# Interface substitutions in a minibinder against a GAF domain protein

The target was a GAF domain-containing protein from Desulfuromonadales, and the sequence used may represent a single domain of it. The site combined a strand with loops bearing arginines, histidines and hydrophobic side chains.

Target sequence: MTIADFSPHFARTLVATAKKQRLETAATEIAAFFAVTPHEVAFFQVDSRGRSAVFRWPPQAGSTMNIPLKSYGSSLVSATAREERGFINNAFVTTPHLHMFEHVLAEPQQRIPVQKIMSARVSVDGVLRGIIQVCRKGRNRDEAGADFSNDDLLHLEQIAEILARFDL

Starting minibinder, 84 residues: MKGEKEIDLSPELEKKIREALEKAGLDPDSDLFDLFEVIEEVFHDNGIKAFFFGVRRDDDDDIFKFEIPLDDYETVVLVLRRKR

Predicted starting complex, target first:
């Protein structure tokens, strides 16, 4: 399915989906588009002051940590919030990073490394509301599948624009 | 993969954190991210390369989770306990 076919399908699906199921439905649809699993998609909600984000998806066990967005160190989440652009990293395991995706998952795959990731902003009229990440996990780069391309990131950004129109 | 460890801060670093919070007019009921920003600044000013990946407030404690970067995979937890 192309992005031109996916976009109207995605929007219609979210319109038809009750609010409490929208996160899981969106994650499932986005995962299918990028040929990943729903737990390789992450949604972060940015707080009203723009200082923290929390995982909204995948579901977490126990109390949720607040992820700092303004820090001397750089995380992919904080860079996405600060630099007003999306990112791709196809060598993520070898790049120093926050292990939040690995630490917040409760599924049996939570110890499988994130090899490749892309990160995009969810904004309404220039106001950051959230961040979407799509990753490919694998014990090595070959198990994780294909690299994300610049077109993949462009498509994720287009999907993020649609997602921004919905209460999740 | 290494797990979480609780370690004691040096008495010197603990004192610097307490002094910085007092100078900023902050107390345990202050906004969590106001506390975080002061603590991170003290770490940075003392050459501690910590990468904070999680902050939360519990009923009794404020929890600051971080990793020491580069080749250190250990999660370190700073706990600020409220006085009874």
């Amino acid at each position: 399915m192309t992005i031109a076919d996916f976009s109207p399908h995605f929007a219609r699906t979210l319109v038809a989906t009750a609010k409490k199921q929208r996160l899981e439905t969106a994650a499932t649809e986005i995962a299918a588009f990028f040929a990943v699993t729903p737990h390789e998609v992450a949604f972060f909600q940015v707080d009203s002051r723009g200082r923290s984000a929390v995982f909204r998806w995948p579901p977490q066990a126990g109390s949720t940590m607040n992820i700092p967005l303004k820090s001397y160190g750089s995380s992919l989440v904080s860079a996405t919030a600060r630099e007003e652009r999306g990112f791709i990293n196809n060598a993520f395991v070898t790049t120093p990073h926050l292990h939040m995706f690995e630490h917040v998952l409760a599924e049996p795959q939570q110890r499988i490394p994130v090899q490749k990731i892309m990160s995009a902003r969810v904004s309404v009229d220039g106001v950051l509301r959230g961040i979407i990440q799509v990753c490919r996990k694998g014990r090595n780069r070959d198990e994780a599948g294909a690299d994300f391309s610049n077109d993949d990131l462009l498509h994720l950004e287009q999907i993020a624009e649609i997602l921004a129109r919905f209460d999740l | 993969m290494k797990g979480e460890k609780e370690i004691d801060l040096s008495p010197e670093l603990e004192k610097k954190i307490r002094e910085a919070l007092e100078k900023a007019g902050l107390d345990p009921d202050s906004d969590l991210f106001d506390l975080f920003e002061v603590i991170e600044e003290v770490f940075h000013d003392n050459g501690i390369k910590a990468f904070f990946f999680g902050v939360r407030r519990d009923d009794d404690d404020d929890i600051f989770k971080f990793e020491i970067p580069l080749d250190d995979y250990e999660t370190v937890v700073l706990v600020l306990r409220r006085k009874r």

All structures and effects on binding described here were computed, and none was measured in a laboratory.

At the start, binder D31, D34 and E37 formed salt bridges with target R51, and D31 also reached target R49. Along binder helix 2, F33 and F36 rested on target P68, while E40 and H44 met target Y72. On binder strand 1, F51 and F53 contacted target L98, and V55 paired with the backbone of target N66. A script made each variant by substituting binder residues in the current lead, the best design up to that point.

## 1. F53->D and G54->Y

The variant with F53->D and G54->Y ranked far lower than the starting design. On binder strand 1, F53 had packed against target L98, and G54 had only grazed target N66. The variant could not be placed confidently. A charge beside leucine or crowding by the tyrosine could each have been responsible.

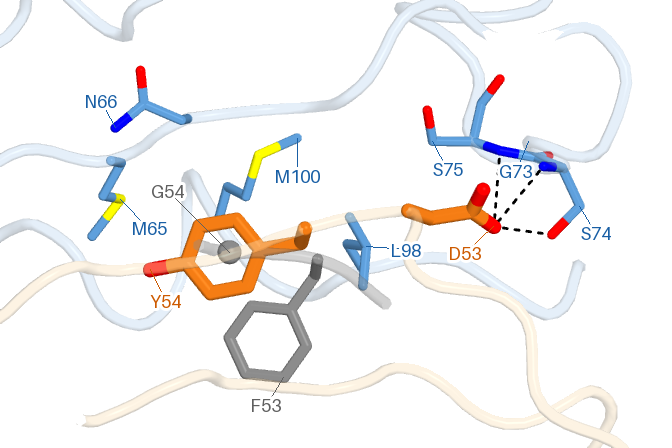
F53->D and G54->Y near target M65, N66 and L98, with old side chains in gray, new ones in orange and target residues in blue. Throughout, dashed lines are the polar contacts of just the one model drawn; the description keeps to bonds found in a majority of the models.

## 2. F53->E and E67->K

Combining F53->E with E67->K was strongly disfavored by the calculation. No reliable pose emerged. Binder E67, on strand 2, had made only marginal contact with target H97, H99 and H103. As in variant 1, an acid replaced the ring facing target L98, suggesting a need for a hydrophobic side chain there, though neither variant isolated it.

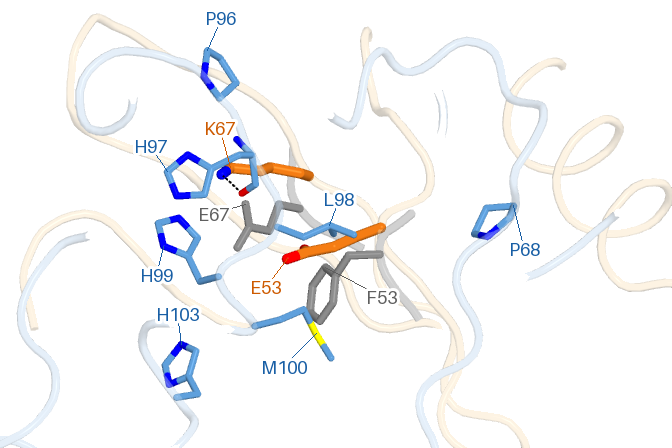
F53->E and E67->K near target H97, L98, H99 and H103.

## 3. F33->Y and E37->K

F33->Y with E37->K was predicted to weaken binding greatly. On binder helix 2, F33 had lain against target R51, S52 and P68, and E37 had paired with that arginine. Lysine might have repelled it, but the new pose was too uncertain to tell.

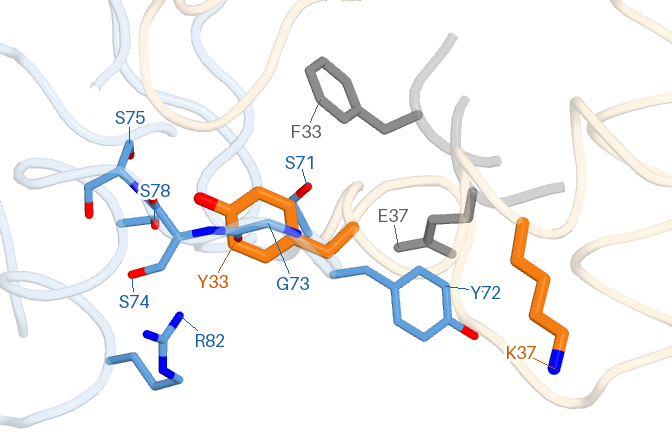
F33->Y and E37->K laid onto the earlier design's pose, with target S71, Y72 and G73.

## 4. H44->V and E67->D

With H44->V and E67->D, the design ranked much lower. Binder H44, on helix 2, had leaned on target Y72, and valine offered no ring in its place. Aspartate shortened the acid near the target histidines. Without a dependable pose, the cause stayed unresolved.

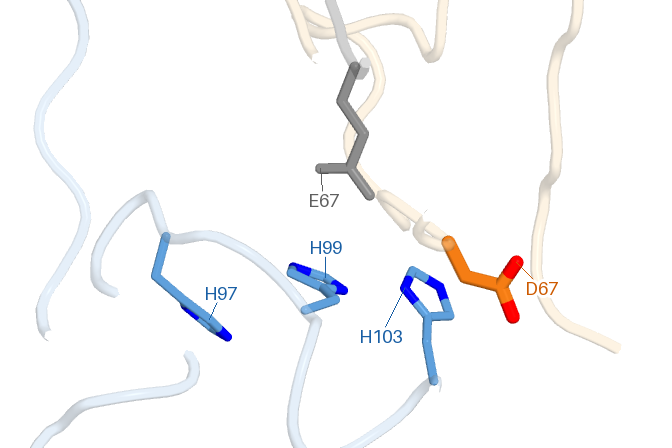
E67->D laid onto the earlier design's pose, with target H97, H99 and H103.

## 5. F43->L and G54->D

F43->L and G54->D were strongly favored by the calculation, and this variant became the current lead. Binder position 43, on helix 2, made no steady target contact before or after. On strand 1, D54 packed against target M65 and hydrogen-bonded to the backbone of target N66, which glycine had hardly reached.

Binder E37 also gained a salt bridge to target K70 and binder E41 a hydrogen bond to target Y72, while binder E40 lost its bond to target S71. Better anchoring of the strand was a plausible explanation, although L43 may have helped indirectly.

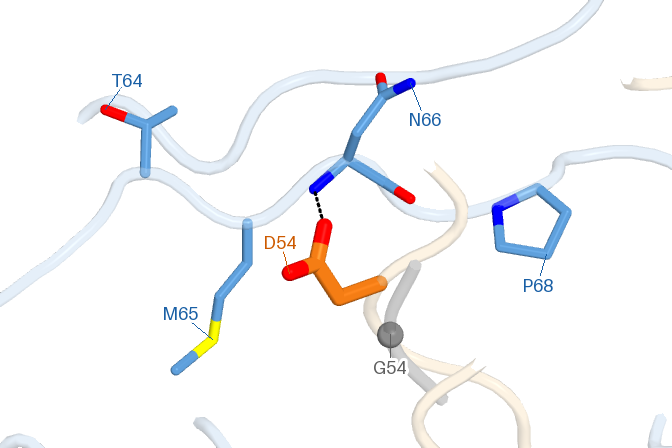
G54->D beside target T64, M65, N66 and P68.

## 6. H44->F and F51->Y

H44->F with F51->Y ranked far below the current lead. Binder F44 lost the histidine's contact with target Y72. On strand 1, Y51 kept target P96, H97 and L98 but left G73 and S75, perhaps because the added hydroxyl fitted poorly between these loops. New hydrogen bonds appeared elsewhere, but binder D34 and E37 lost their salt bridges to target R51.

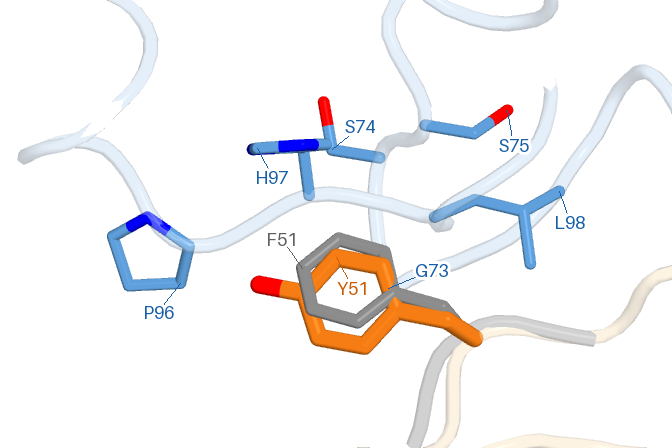
F51->Y with target G73, S75, P96, H97 and L98.

## 7. D54->N and D72->F

The pair D54->N and D72->F was predicted to be highly deleterious. Binder N54 bonded to the backbone of target T64, giving up M65 and N66. In a binder loop, residue 72 exchanged target T94 for H99. Salt bridges from binder D31 to target R49 and from binder E37 to target R51 also disappeared, so the cost may have been widely spread.

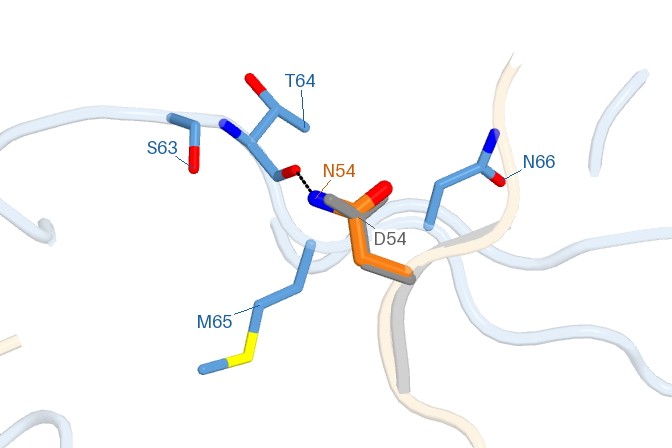
D54->N beside target S63, T64, M65 and N66.

## 8. E41->M and D72->R

The calculation heavily disfavored E41->M with D72->R. Binder E41 had hydrogen-bonded to target Y72, and binder D72 had touched target T94. Neither replacement held a steady contact, and methionine lacked the carboxylate that had made the bond. Binder E37 also lost its salt bridges to target R51 and K70, which probably added to the penalty.

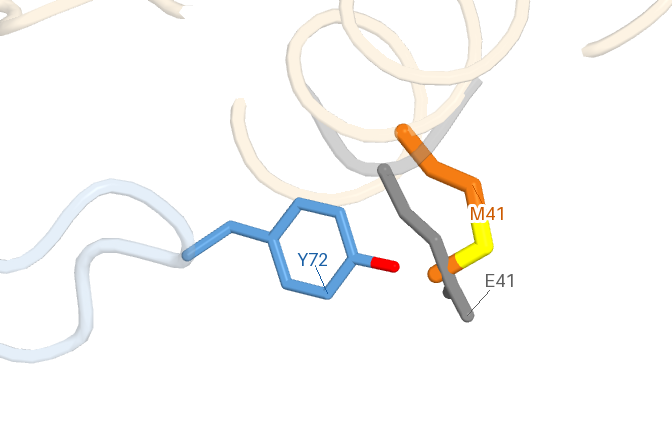
E41->M with target Y72.

## 9. E37->Y and E41->Q

The variant carrying E37->Y and E41->Q ranked lower. Binder Q41 preserved both packing and hydrogen bonding with target Y72. Binder Y37 still lay against target K70 but, being uncharged, could form no salt bridge with it or with R51. That made position 37 the likelier cause, although binder D54 also slipped off target M65.

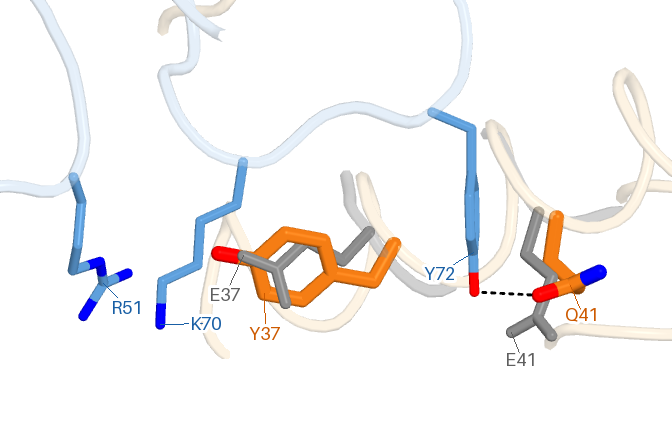
E37->Y and E41->Q with target R51, K70 and Y72.

## 10. F36->A and E37->N

Together, F36->A and E37->N were predicted to weaken binding sharply. The variant had no trustworthy pose. Alanine removed the ring that had covered target P68 and S71, and asparagine removed the charge facing target R51 and K70. Either loss could have loosened binder helix 2 from the site.

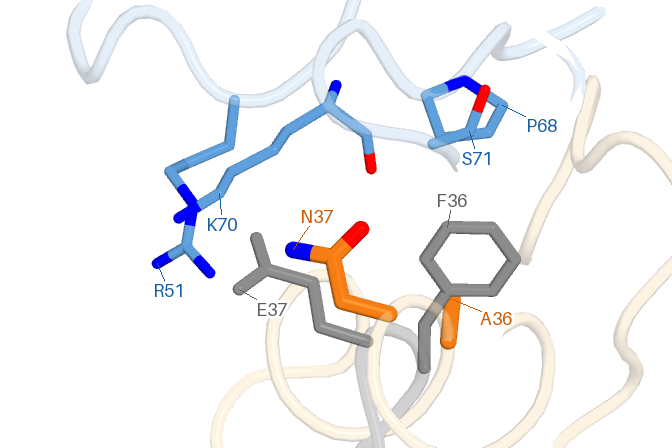
F36->A and E37->N laid onto the earlier design's pose, with target R51, P68, K70 and S71.

## 11. F33->L and E40->D

F33->L with E40->D was predicted to be beneficial, and both substitutions were carried into the current lead. Binder L33 still packed against target R51 but gave up S52, P68 and the backbone hydrogen bond to R51. The shorter binder D40 kept its packing on target S71 and Y72 and its bond to the Y72 backbone, losing the bond to G73. Binder E37 also lost its salt bridge to target K70. These thinner contacts did not explain the improvement.

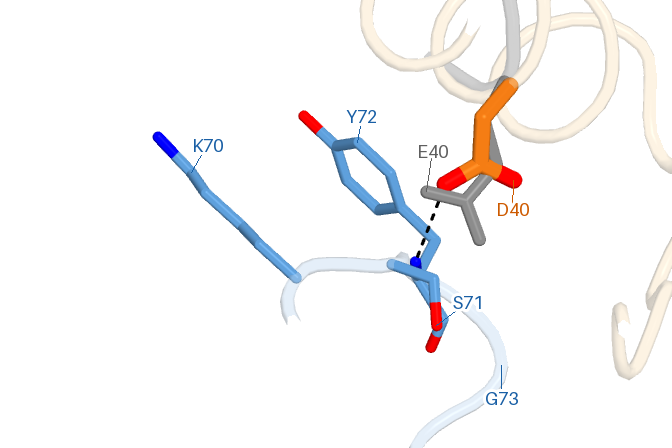
E40->D beside target K70, S71, Y72 and G73.

## 12. K2->H and F36->H

Introducing K2->H and F36->H gave a variant that ranked far lower. Binder H2, in the N-terminal loop, merely brushed target H103 and R111, where lysine had made no steady contact. Binder H36 retained target P68 but lost S71. A smaller, more polar ring probably suited the proline surface less well than phenylalanine.

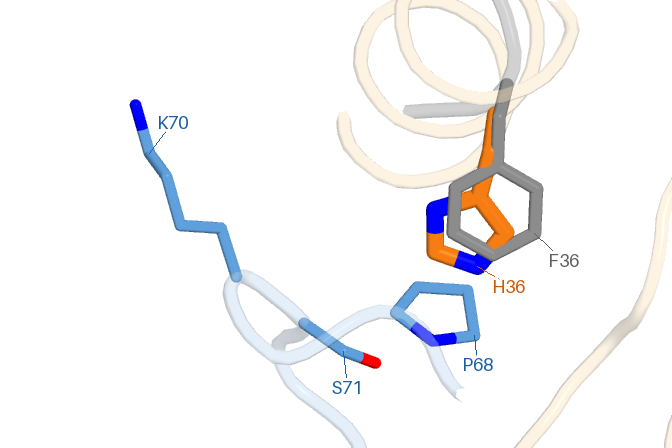
F36->H with target P68, K70 and S71.

## 13. L33->W and F51->Y

L33->W with F51->Y was disfavored by the calculation. Binder W33 added target S52 and P68 to its contact with R51, while binder Y51 lost target H97. Binder D31 lost its salt bridge to target R49, as did D34 and E37 with target R51. The extra packing apparently did not compensate for these losses.

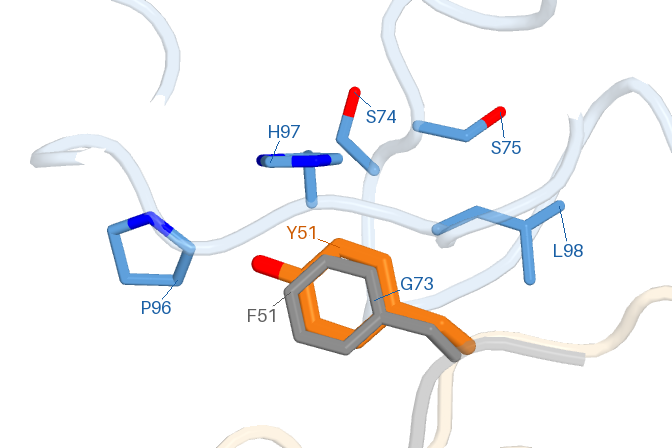
F51->Y with target G73, S74, P96, H97 and L98.

## 14. E37->N and E67->F

E37->N and E67->F were predicted to be strongly deleterious. Binder N37 scarcely reached target R51 and K70, ending the salt bridge to the arginine. Binder E67 had by now been hydrogen-bonding to target H99 and H103, whereas F67 packed against target M65 and L98. Binder F51 and F52 also lost some of their packing. Removing the polar contacts was a plausible cause, but the two substitutions could not be separated.

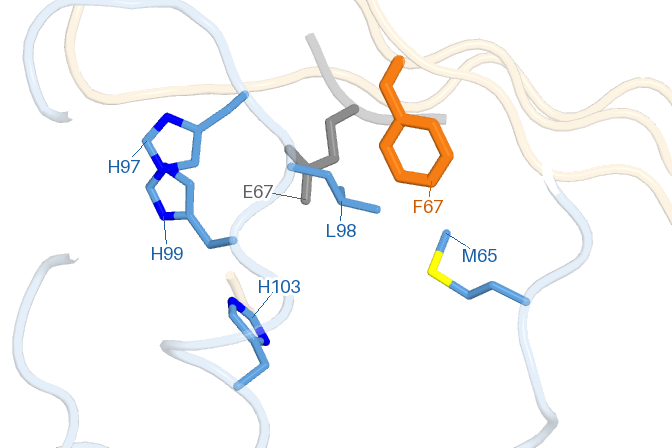
E67->F with target M65, L98, H99 and H103.

## 15. E41->A and D72->E

The design with E41->A and D72->E ranked much lower. Binder A41 was too short to keep more than a glancing contact with target Y72. Binder E72 lost the aspartate's contact with target V93 despite having the same charge, and neighboring binder Y73 also left V93. Side-chain length may have mattered at either position.

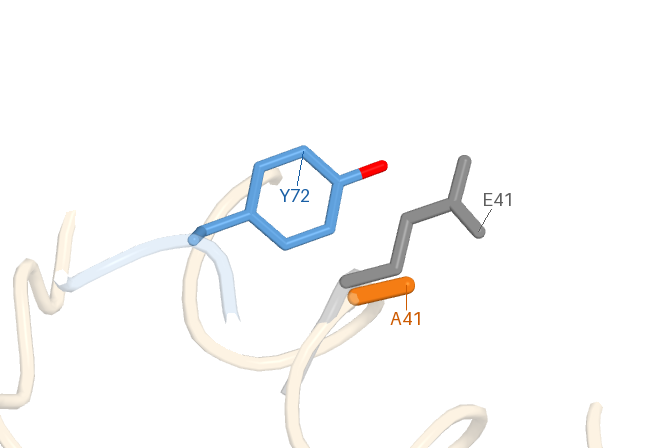
E41->A with target Y72.

## 16. D34->A and F51->Y

D34->A with F51->Y was predicted to weaken binding by a wide margin. Alanine removed a salt bridge from binder helix 2 to target R51. Binder Y51 lost target G73, H97 and L98 while picking up S75. The pose shifted, and binder D31 and E37 lost salt bridges to target R49 and R51 respectively, suggesting that both the charged and aromatic anchors were disturbed.

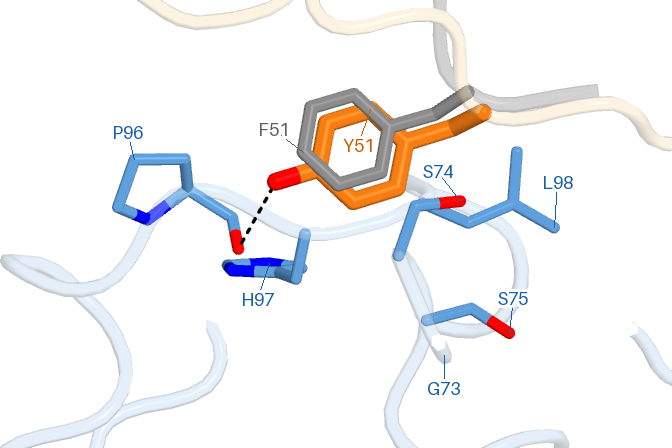
F51->Y with target G73, S74, S75, P96 and L98.

## 17. E67->Q and Y73->D

E67->Q with Y73->D was predicted to be roughly neutral, and the current lead was retained. Binder Q67 still packed against target L98 and H99 and bonded to the H99 backbone, though the bonds to the histidine side chains were gone. Binder D73 lost the tyrosine's contacts with target V93 and P113 and only skimmed H99. Neither the charge at 67 nor the ring at 73 seemed essential.

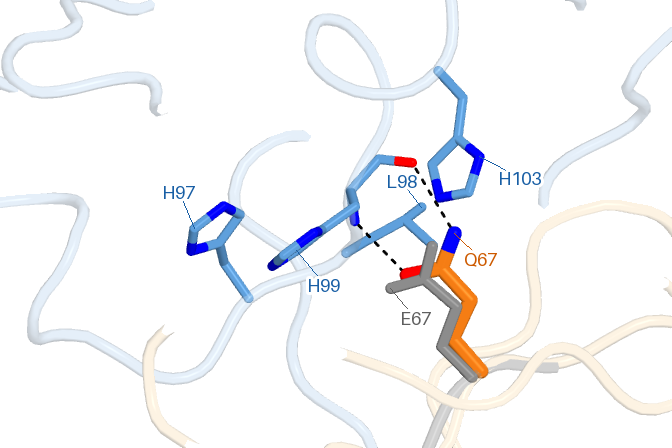
E67->Q with target H97, L98, H99 and H103.

## The resulting design

Variant 11 was the best overall and ranked far higher than the start, with a confidently predicted interface. It carried F33->L, E40->D, F43->L and G54->D.

Final sequence: MKGEKEIDLSPELEKKIREALEKAGLDPDSDLLDLFEVIDEVLHDNGIKAFFFDVRRDDDDDIFKFEIPLDDYETVVLVLRRKR

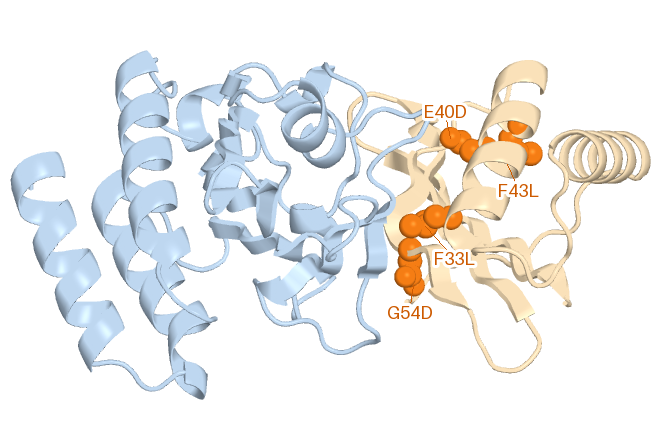
The whole final complex, with the target in pale blue, the binder in pale orange and side chains differing from the start as orange spheres.

## What the target wanted from a binder

Because substitutions came in pairs, preferences at single positions remained inferences. The predictions favored acids at binder 31, 34 and 37, facing the target's R49 and R51. On helix 2 they also favored leucine at 33, phenylalanine at 36 against target P68, and binder D40, E41 and H44 around target Y72.

On strand 1, they favored phenylalanines at 51 and 53 against target L98, with binder D54 and the V55 backbone bonding to target N66. Binder 67 accepted glutamate or glutamine, both able to reach the backbone of target H99.

The changes to avoid were those found only in disfavored variants: removing the acid at binder 34, 37 or 54, placing an acid at 53 or tyrosine at 51, shrinking 36, enlarging 33 to tyrosine or tryptophan, and replacing binder E41, H44 or D72.